Nanobody mutations against a putative restriction endonuclease domain

The site on this putative restriction endonuclease domain-containing protein, from an Acidobacteriota bacterium, posed a mixed chemical problem: acidic side chains, which are costly to strip of water, lay among nonpolar prolines, alanines and leucines. All structures and binding outcomes below were predicted by computation, and none was measured.

Target: MTTEPFRRLRKRINIISVGSATMRKRKKRKGNEPDSSFYVQSAALIGNRVDIDFEIDPPPDIAVEIDLHRDSISKFSIYAALGVGEVWRYDGDMLRIDLLEGEDYISANQSRALPILTGEILTNFLRHMREDENQALLEFDEWIQKQPA

Starting nanobody: QVQLVESGGGLVQAGGSLKVSCAASGRSLRPYFVAWFRQAPGKEREFVSGIKGDVFRRYADSVKGRFTISRDNTKNTVSLQMDSLKPEDTAVYYCAAQLLTGYDTESPEGFDYWGQGTQVTVSS

Co-folded model of the target and the binder:
């Protein structure tokens, strides 16, 4: 199972980040890592790295998980302890967003970290990526440019 | 909207201790990187300490070993215990929160929410 669509989405998300002045790559130690994760302002530094050190770098803002059941308590409690603000769950077709509220993740329609994105928008983009990758990227880039900064 | 309210400031003699607290209303601070900044008269705001989640903590070099940041998720508060206080620690202490955690977590520009500040004064 591939995470390639999320790596391409991560590049687009980096384009819409506001206020990023400098991106810095750091060596990271191994730890508990999601299937794919990224920091909004430093999304280019996350991806499939296997040696993230959370004692040096802050935990990611968004963790992407493939085929994670919503009731998988142990993985969600680890993310909550790290302060991962939202988890995006992808089942191969639908993308669902869960937001950290207190100690629990609550289903939501809209990303808190990237408010222009909803589960529906992301789902439609990912479905389009499976059908026609180049056209999906082109249309998503056009859509992003029409959004307020 | 998140509202942040600091408390616990005051006057203390050098060598003493003080604890400042930051309480949030409306939303949990747990997904935020929460930091303390301070501003002495005539100086710019400077980073003091920050926390994300239960385990990630950061301290400015000038306060390492003397200050301890902690959180209480049931009270939705972040606190800064300040020991071995020096006159140069005198400042208004501000609580701030950023939802989007950047690599430059010590710059005020990255923080979306700010409290009104609490005065800490350390006398000789």
């Amino acid at each position: 199972m591939t995470t390639e669509p999320f790596r391409r989405l991560r590049k687009r998300i980096n384009i819409i980040s506001v206020g990023s002045a400098t991106m810095r790559k750091r060596k990271k130690r191994k730890g508990n890592e999601p299937d794919s994760s990224f920091y909004v302002q430093s999304a280019a530094l996350i991806g499939n790295r296997v040696d993230i050190d959370f004692e040096i770098d802050p935990p990611p803002d968004i963790a992407v998980e493939i085929d994670l059941h919503r009731d998988s308590i142990s993985k969600f409690s680890i993310y909550a302890a790290l302060g991962v603000g939202e988890v995006w769950r992808y089942d191969g077709d639908m993308l669902r967003i869960d937001l950290l509220e207190g100690e629990d993740y609550i289903s939501a329609n809209q990303s808190r970290a990237l408010p222009i994105l909803t589960g529906e928008i992301l789902t439609n983009f990912l479905r389009h990526m499976r059908e026609d990758e180049n056209q999906a990227l082109l249309e998503f880039d056009e859509w992003i440019q029409k959004q307020p900064a | 909207q998140v509202q942040l309210v600091e408390s616990g400031g005051g006057l203390v003699q050098a060598g003493g201790s003080l604890k400042v607290s930051c309480a949030a209303s409306g939303r949990s601070l747990r997904p935020y990187f929460v930091a303390w900044f301070r501003q002495a008269p005539g100086k710019e705001r400077e980073f003091v300490s920050g926390i994300k989640g239960d385990v990630f903590r950061r301290y400015a070099d000038s306060v390492k070993g003397r200050f301890t940041i902690s959180r209480d998720n049931t009270k939705n508060t972040v606190s800064l215990q300040m020991d071995s206080l020096k006159p140069e620690d005198t400042a208004v202490y501000y609580c701030a929160a950023q939802l989007l955690t950047g690599y430059d977590t010590e710059s005020p520009e990255g923080f979306d929410y700010w409290g009104q500040g609490t005065q800490v004064t350390v006398s000789s």

Residues are numbered sequentially along each chain, not by an antibody scheme. Initially, the binder's CDR1 loop lay against target Ala80 and Leu100 to Gly102, CDR2 followed target Ile56 to Asp61 and reached Ala81, and CDR3 met target Pro58, Asp61, Arg112 and Ala113. Each mutant was made from, and compared with, the best design so far, called the baseline.

Mutant 1. For Arg30Lys in CDR1, the computation gave tighter binding. Arginine had hydrogen-bonded to the backbone of target Ala80 and packed against Ala80 and Leu100. Lysine kept the hydrogen bond and the Leu100 contact, and added packing and a salt bridge with target Glu103. That charge pair probably helped, and Lys30 entered the baseline.

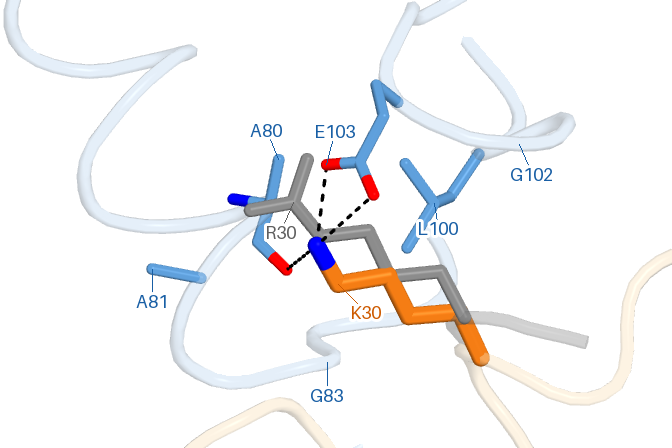
Arg30Lys near target Ala80, Leu100 and Glu103, with the old side chain gray, the new one orange and target residues blue. Each close-up shows one of several predicted models, with close polar atoms joined by dashes; only those that persist from model to model count as bonds in the text.

Mutant 2. With Lys30Leu, the modelled complex seemed more loosely bound. Leucine rested against target Ala80, Leu100 and Glu103 but could form neither the hydrogen bond nor the salt bridge. The pose shifted, and added packing by binder Ser28 and Leu100 apparently did not compensate.

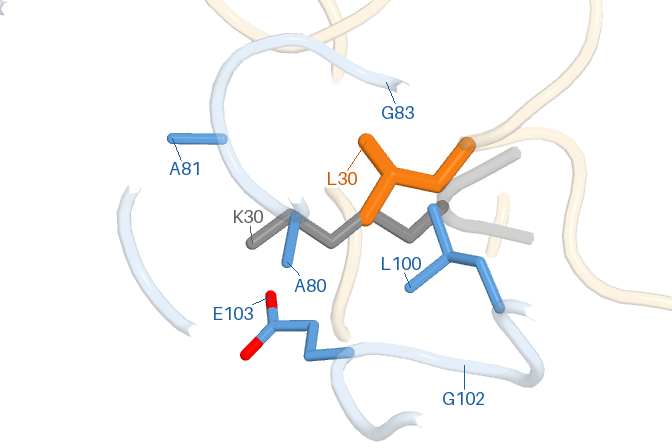
Lys30Leu near target Ala80, Leu100 and Glu103.

Mutant 3. For Asp54Glu in CDR2 with Thr101Lys in CDR3, predicted affinity fell sharply. Asp54 had made a backbone-to-backbone hydrogen bond with target Ala81, while Thr101 had touched Pro58 and hydrogen-bonded to Asp61. No reliable pose emerged, and either longer side chain might have disturbed these close contacts.

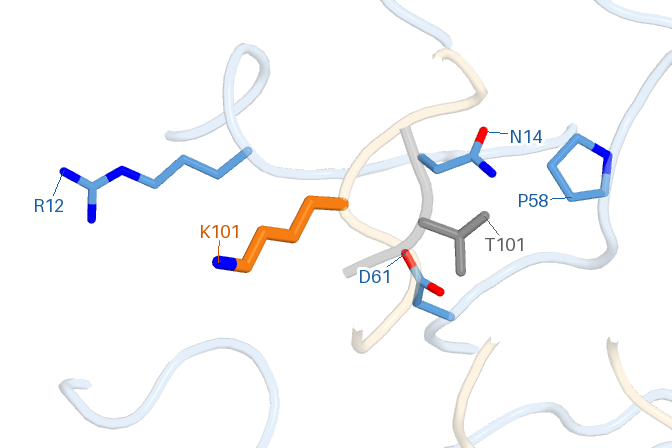
Thr101Lys overlaid on the baseline pose, near target Pro58 and Asp61.

Mutant 4. When Leu100Thr and Tyr103Arg were applied in CDR3, binding was expected to weaken greatly. Binder Leu100 had packed against target Ala113, whereas the smaller, polar threonine only grazed Gln41. Arg103 brushed target Ala44, where tyrosine had made no lasting contact. The pose moved, separating binder Leu99 from target Arg112, and neither mutation could be blamed alone.

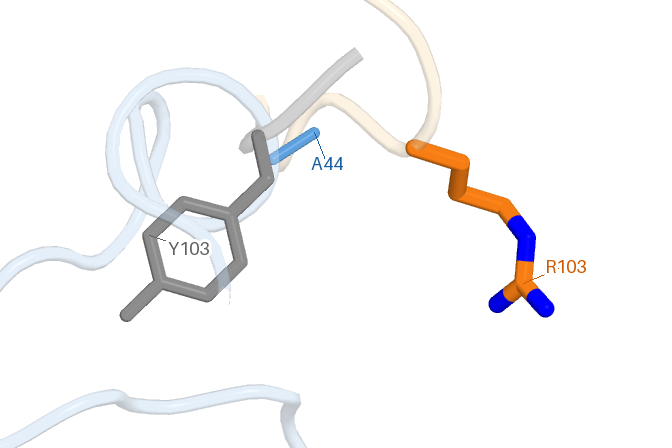
Tyr103Arg near target Ala44, with the old binder overlaid on the new pose.

Mutant 5. Gln98Arg and Tyr103Gly in CDR3 had a predicted outcome of increased affinity. Neither position touched the target consistently before or after, and binder Lys30 stopped packing against target Glu103 while keeping its salt bridge. The contacts did not explain the gain, although altered loop conformation or overall charge might. Both mutations were carried forward.

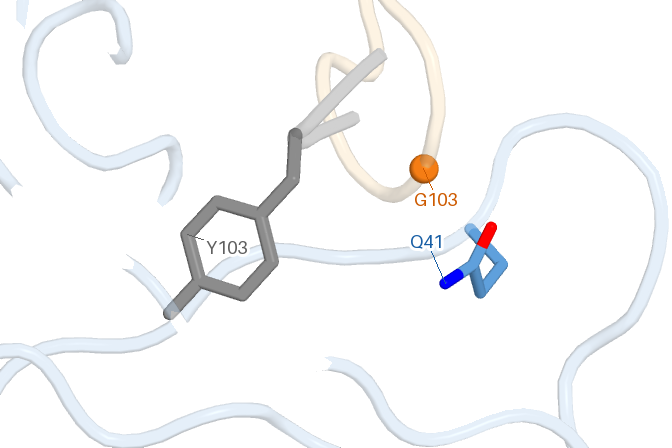
Tyr103Gly near target Gln41, with the old binder overlaid on the new pose.

Mutant 6. Gly53Arg with Asp54Arg in CDR2 yielded a binder predicted to grip far less firmly. Gly53 had skimmed target Ala81 to Gly83, and Asp54 had sat near the like charge of target Glu103. Reversing that charge could in principle help, but no dependable pose was found, possibly because two arginines were too bulky here.

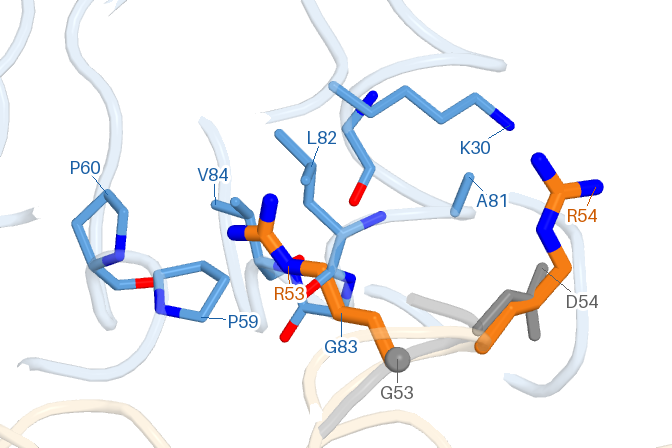
Gly53Arg and Asp54Arg overlaid on the baseline pose, near target Ala81, Leu82 and Gly83.

Mutant 7. Computed binding for Pro31Val in CDR1 with Lys52Arg in CDR2 was much weaker. Valine still met target Leu100. Arginine kept the salt bridge to target Asp61 but traded packing on Pro59 for a hydrogen bond to the Gly83 backbone. The binder shifted, breaking the salt bridge from its Arg27 to target Glu101, so these conservative changes together seemed to disturb neighbouring contacts.

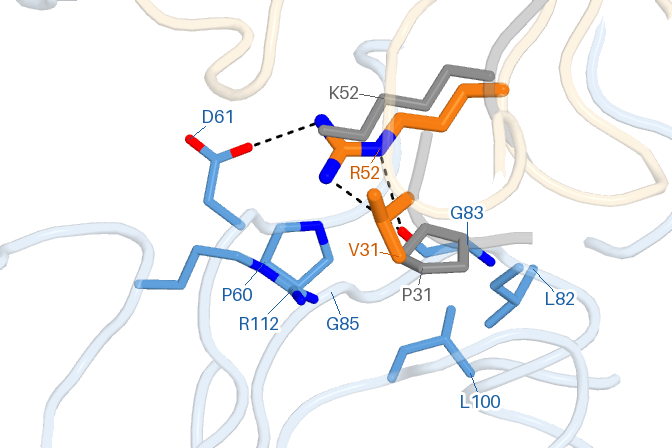
Pro31Val and Lys52Arg near target Asp61, Gly83 and Leu100.

Mutant 8. With Asp54Asn in CDR2 and Leu99Met in CDR3, the modelled complex seemed less tightly held. Asparagine preserved the contacts with target Ala81 and removed the like charge near Glu103, while methionine lay against target Arg112 as leucine had. These contacts left the loss unexplained.

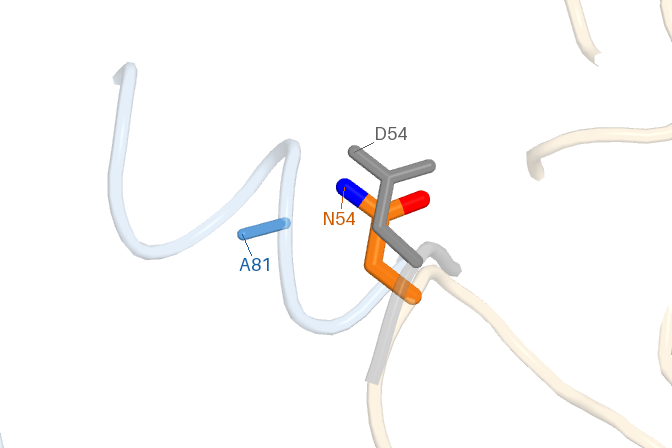
Asp54Asn beside target Ala81.

Mutant 9. Predicted affinity for Thr105Lys in CDR3 dropped steeply. Both residues only grazed target Pro58, but their neighbours rearranged. Binder Leu100 moved from target Ala113 to Pro58, and Thr101 lost its Pro58 packing and a hydrogen bond to Asp61. The cost was therefore probably indirect.

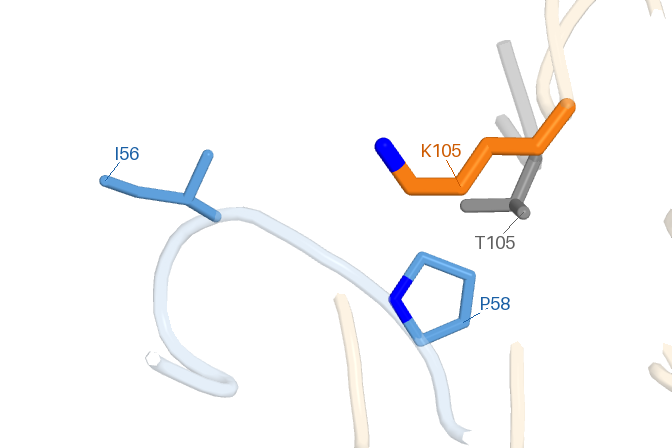
Thr105Lys near target Ile56 and Pro58.

Mutant 10. When Pro31Gly was applied in CDR1, binding was expected to weaken markedly. Proline had packed against target Leu100, and the mutant had no trustworthy pose. Glycine removed both a nonpolar surface and a backbone restraint, either of which might have mattered.

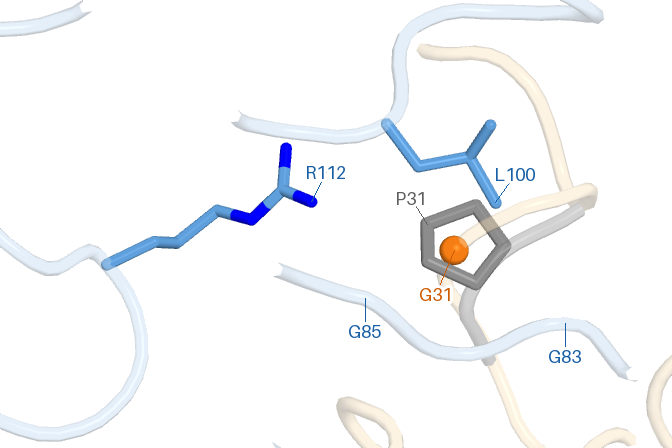
Pro31Gly overlaid on the baseline pose, near target Leu100 and Arg112.

Mutant 11. For Phe56Ile in CDR2, the prediction was a large loss of affinity. The phenylalanine had lain across target Asp57, Pro58 and Pro59, and the mutant could not be placed with confidence. Aromatic rings stack well on prolines, which a branched aliphatic chain presumably could not imitate.

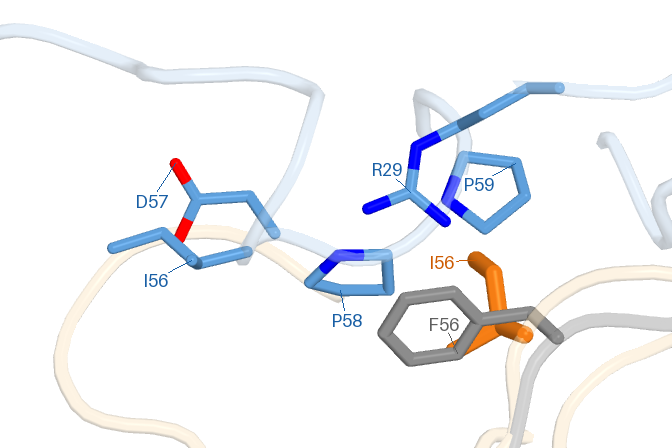
Phe56Ile overlaid on the baseline pose, near target Asp57, Pro58 and Pro59.

Mutant 12. Leu100Ile in CDR3 gave a binder predicted to hold the target far less firmly. Leucine had rested on target Ala113, whereas its isomer produced no reliable pose. With size and polarity unchanged, side-chain shape was the likely cause.

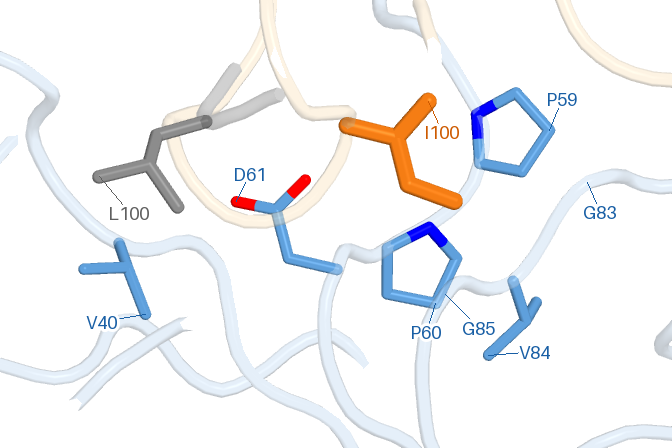
Leu100Ile overlaid on the baseline pose, near target Val40, Pro60 and Asp61.

Mutant 13. The computation for Leu100Phe gave weaker binding. The ring made only glancing contact with target Asp61 and Ala113, in place of leucine's packing on Ala113. This again suggested that fit mattered more than hydrophobicity alone.

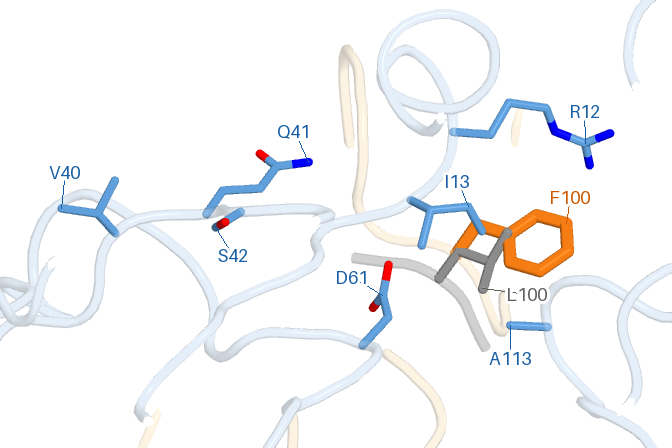
Leu100Phe near target Val40, Asp61 and Ala113.

Mutant 14. With Thr101Asn in CDR3, the predicted complex seemed looser. Asparagine retained the packing on target Pro58 and the hydrogen bonds to Asp61, and also packed against Asp61. Nothing in these contacts accounted for the decline.

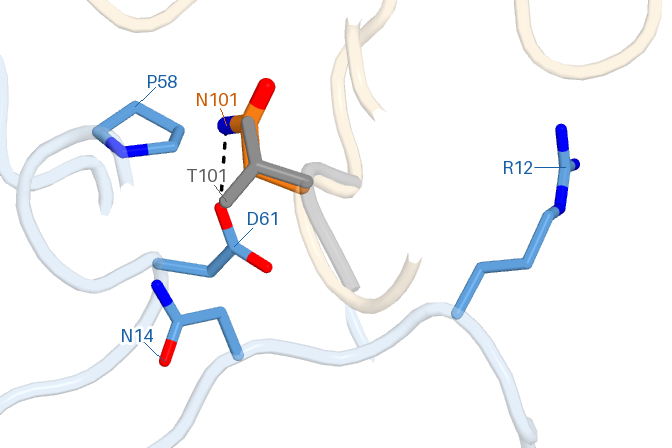
Thr101Asn near target Pro58 and Asp61, with the old binder overlaid on the new pose.

Mutant 15. Predicted affinity for Phe56Arg in CDR2 went far down. Although target Asp57 offered an opposite charge, no credible pose resulted. As with isoleucine, losing the aromatic face over target Pro58 and Pro59 was a plausible reason.

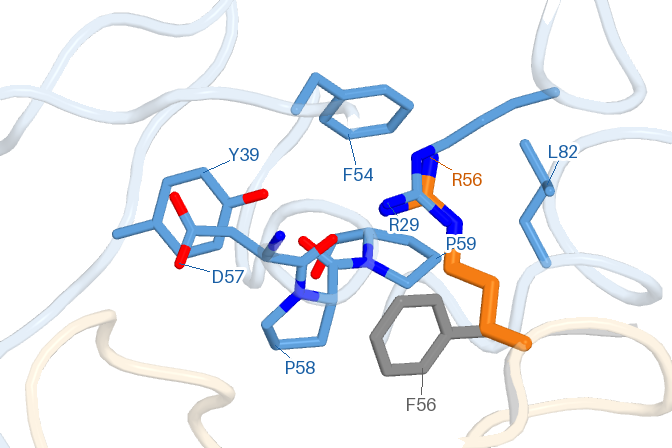
Phe56Arg overlaid on the baseline pose, near target Arg29, Asp57, Pro58 and Pro59.

Mutant 16. When Val55Tyr in CDR2 and Gly103Ala in CDR3 were applied, binding was expected to weaken. Tyrosine packed against target Ala81, which valine had only skimmed, and alanine brushed target Ser42, Ala44 and Leu45, where glycine had made no stable contact. The pose shifted, perhaps to accommodate the added bulk at either position.

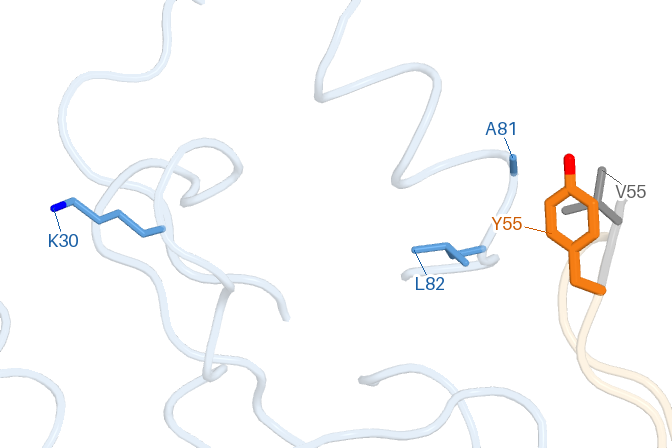
Val55Tyr near target Ala81 and Leu82.

Mutant 17. Lys30Thr in CDR1 with Phe56Val in CDR2 had a predicted outcome of greatly reduced affinity, and no dependable pose. Threonine was probably too short to replace lysine's bonds to target Ala80 and Glu103, and valine offered no ring for Pro58 and Pro59. This matched the other losses at binder position 56, though the two effects were not separated.

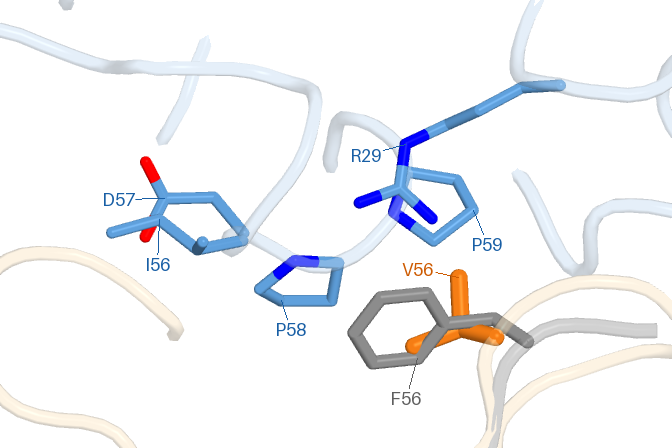
Phe56Val overlaid on the baseline pose, near target Asp57, Pro58 and Pro59.

Mutant 18. Lys30Leu in CDR1 with Thr105Leu in CDR3 yielded a binder predicted to grip about as firmly as the baseline. Leu30 packed against target Leu100 and Glu103 without lysine's polar bonds. Target Glu103 also lost a hydrogen bond from framework Asn73 and its like-charge proximity to binder Asp54. Leu105 packed against target Pro58, which threonine had merely grazed, possibly offsetting the lost bonds. The baseline was retained.

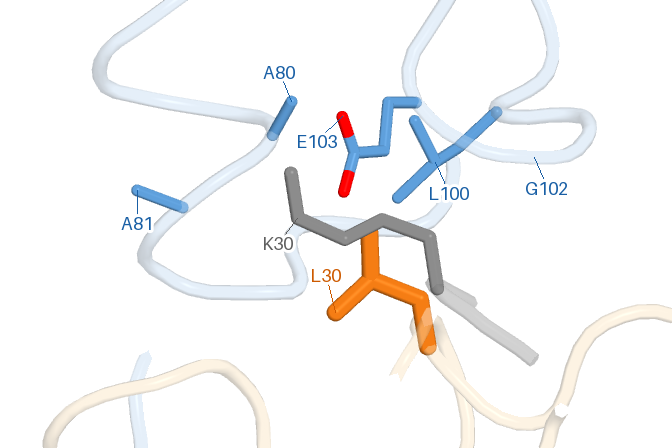
Lys30Leu near target Ala80, Leu100 and Glu103.

The best design was mutant 5, carrying Arg30Lys, Gln98Arg and Tyr103Gly. Its predicted binding was far better than that of the starting nanobody, and its interface was modelled with moderate confidence.

Final nanobody: QVQLVESGGGLVQAGGSLKVSCAASGRSLKPYFVAWFRQAPGKEREFVSGIKGDVFRRYADSVKGRFTISRDNTKNTVSLQMDSLKPEDTAVYYCAARLLTGGDTESPEGFDYWGQGTQVTVSS

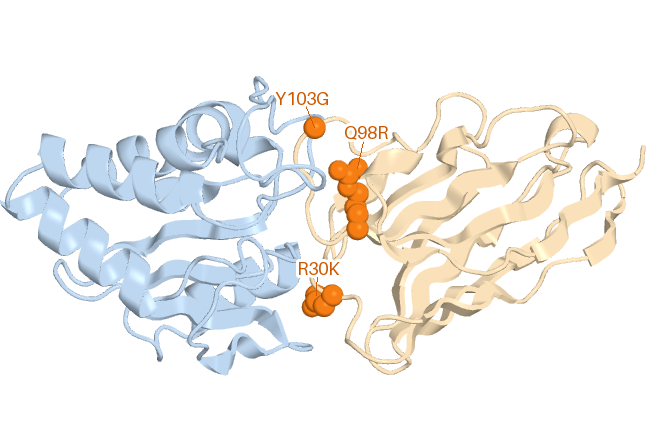
The final complex, with the target pale blue, the binder pale orange and side chains that differ from the start as orange spheres.

The predictions favored a binder that combined closely fitted nonpolar groups with polar partners for the target's acids. On the nonpolar side, they favored aromatic Phe56 over target Asp57 to Pro59, Pro31 against target Leu100, and leucine at binder position 100 against target Ala113. On the polar side, they favored Thr101 at target Asp61 and Lys30 between target Ala80 and Glu103, although leucine at 30 was tolerated alongside Leu105. Binder Arg27 and Lys52 supplied salt bridges to target Glu101 and Asp61, and Asp54 bonded to the Ala81 backbone, but none was tested alone. Arg98 and Gly103 were favored as a pair, without steady target contact.

The predictions argued against replacing Phe56 with an aliphatic or charged residue, reshaping binder Leu100, or placing glycine at 31, asparagine at 101, lysine at 105 or arginines at both 53 and 54. Despite the site's acidity, added positive charge was no general route to better predicted binding.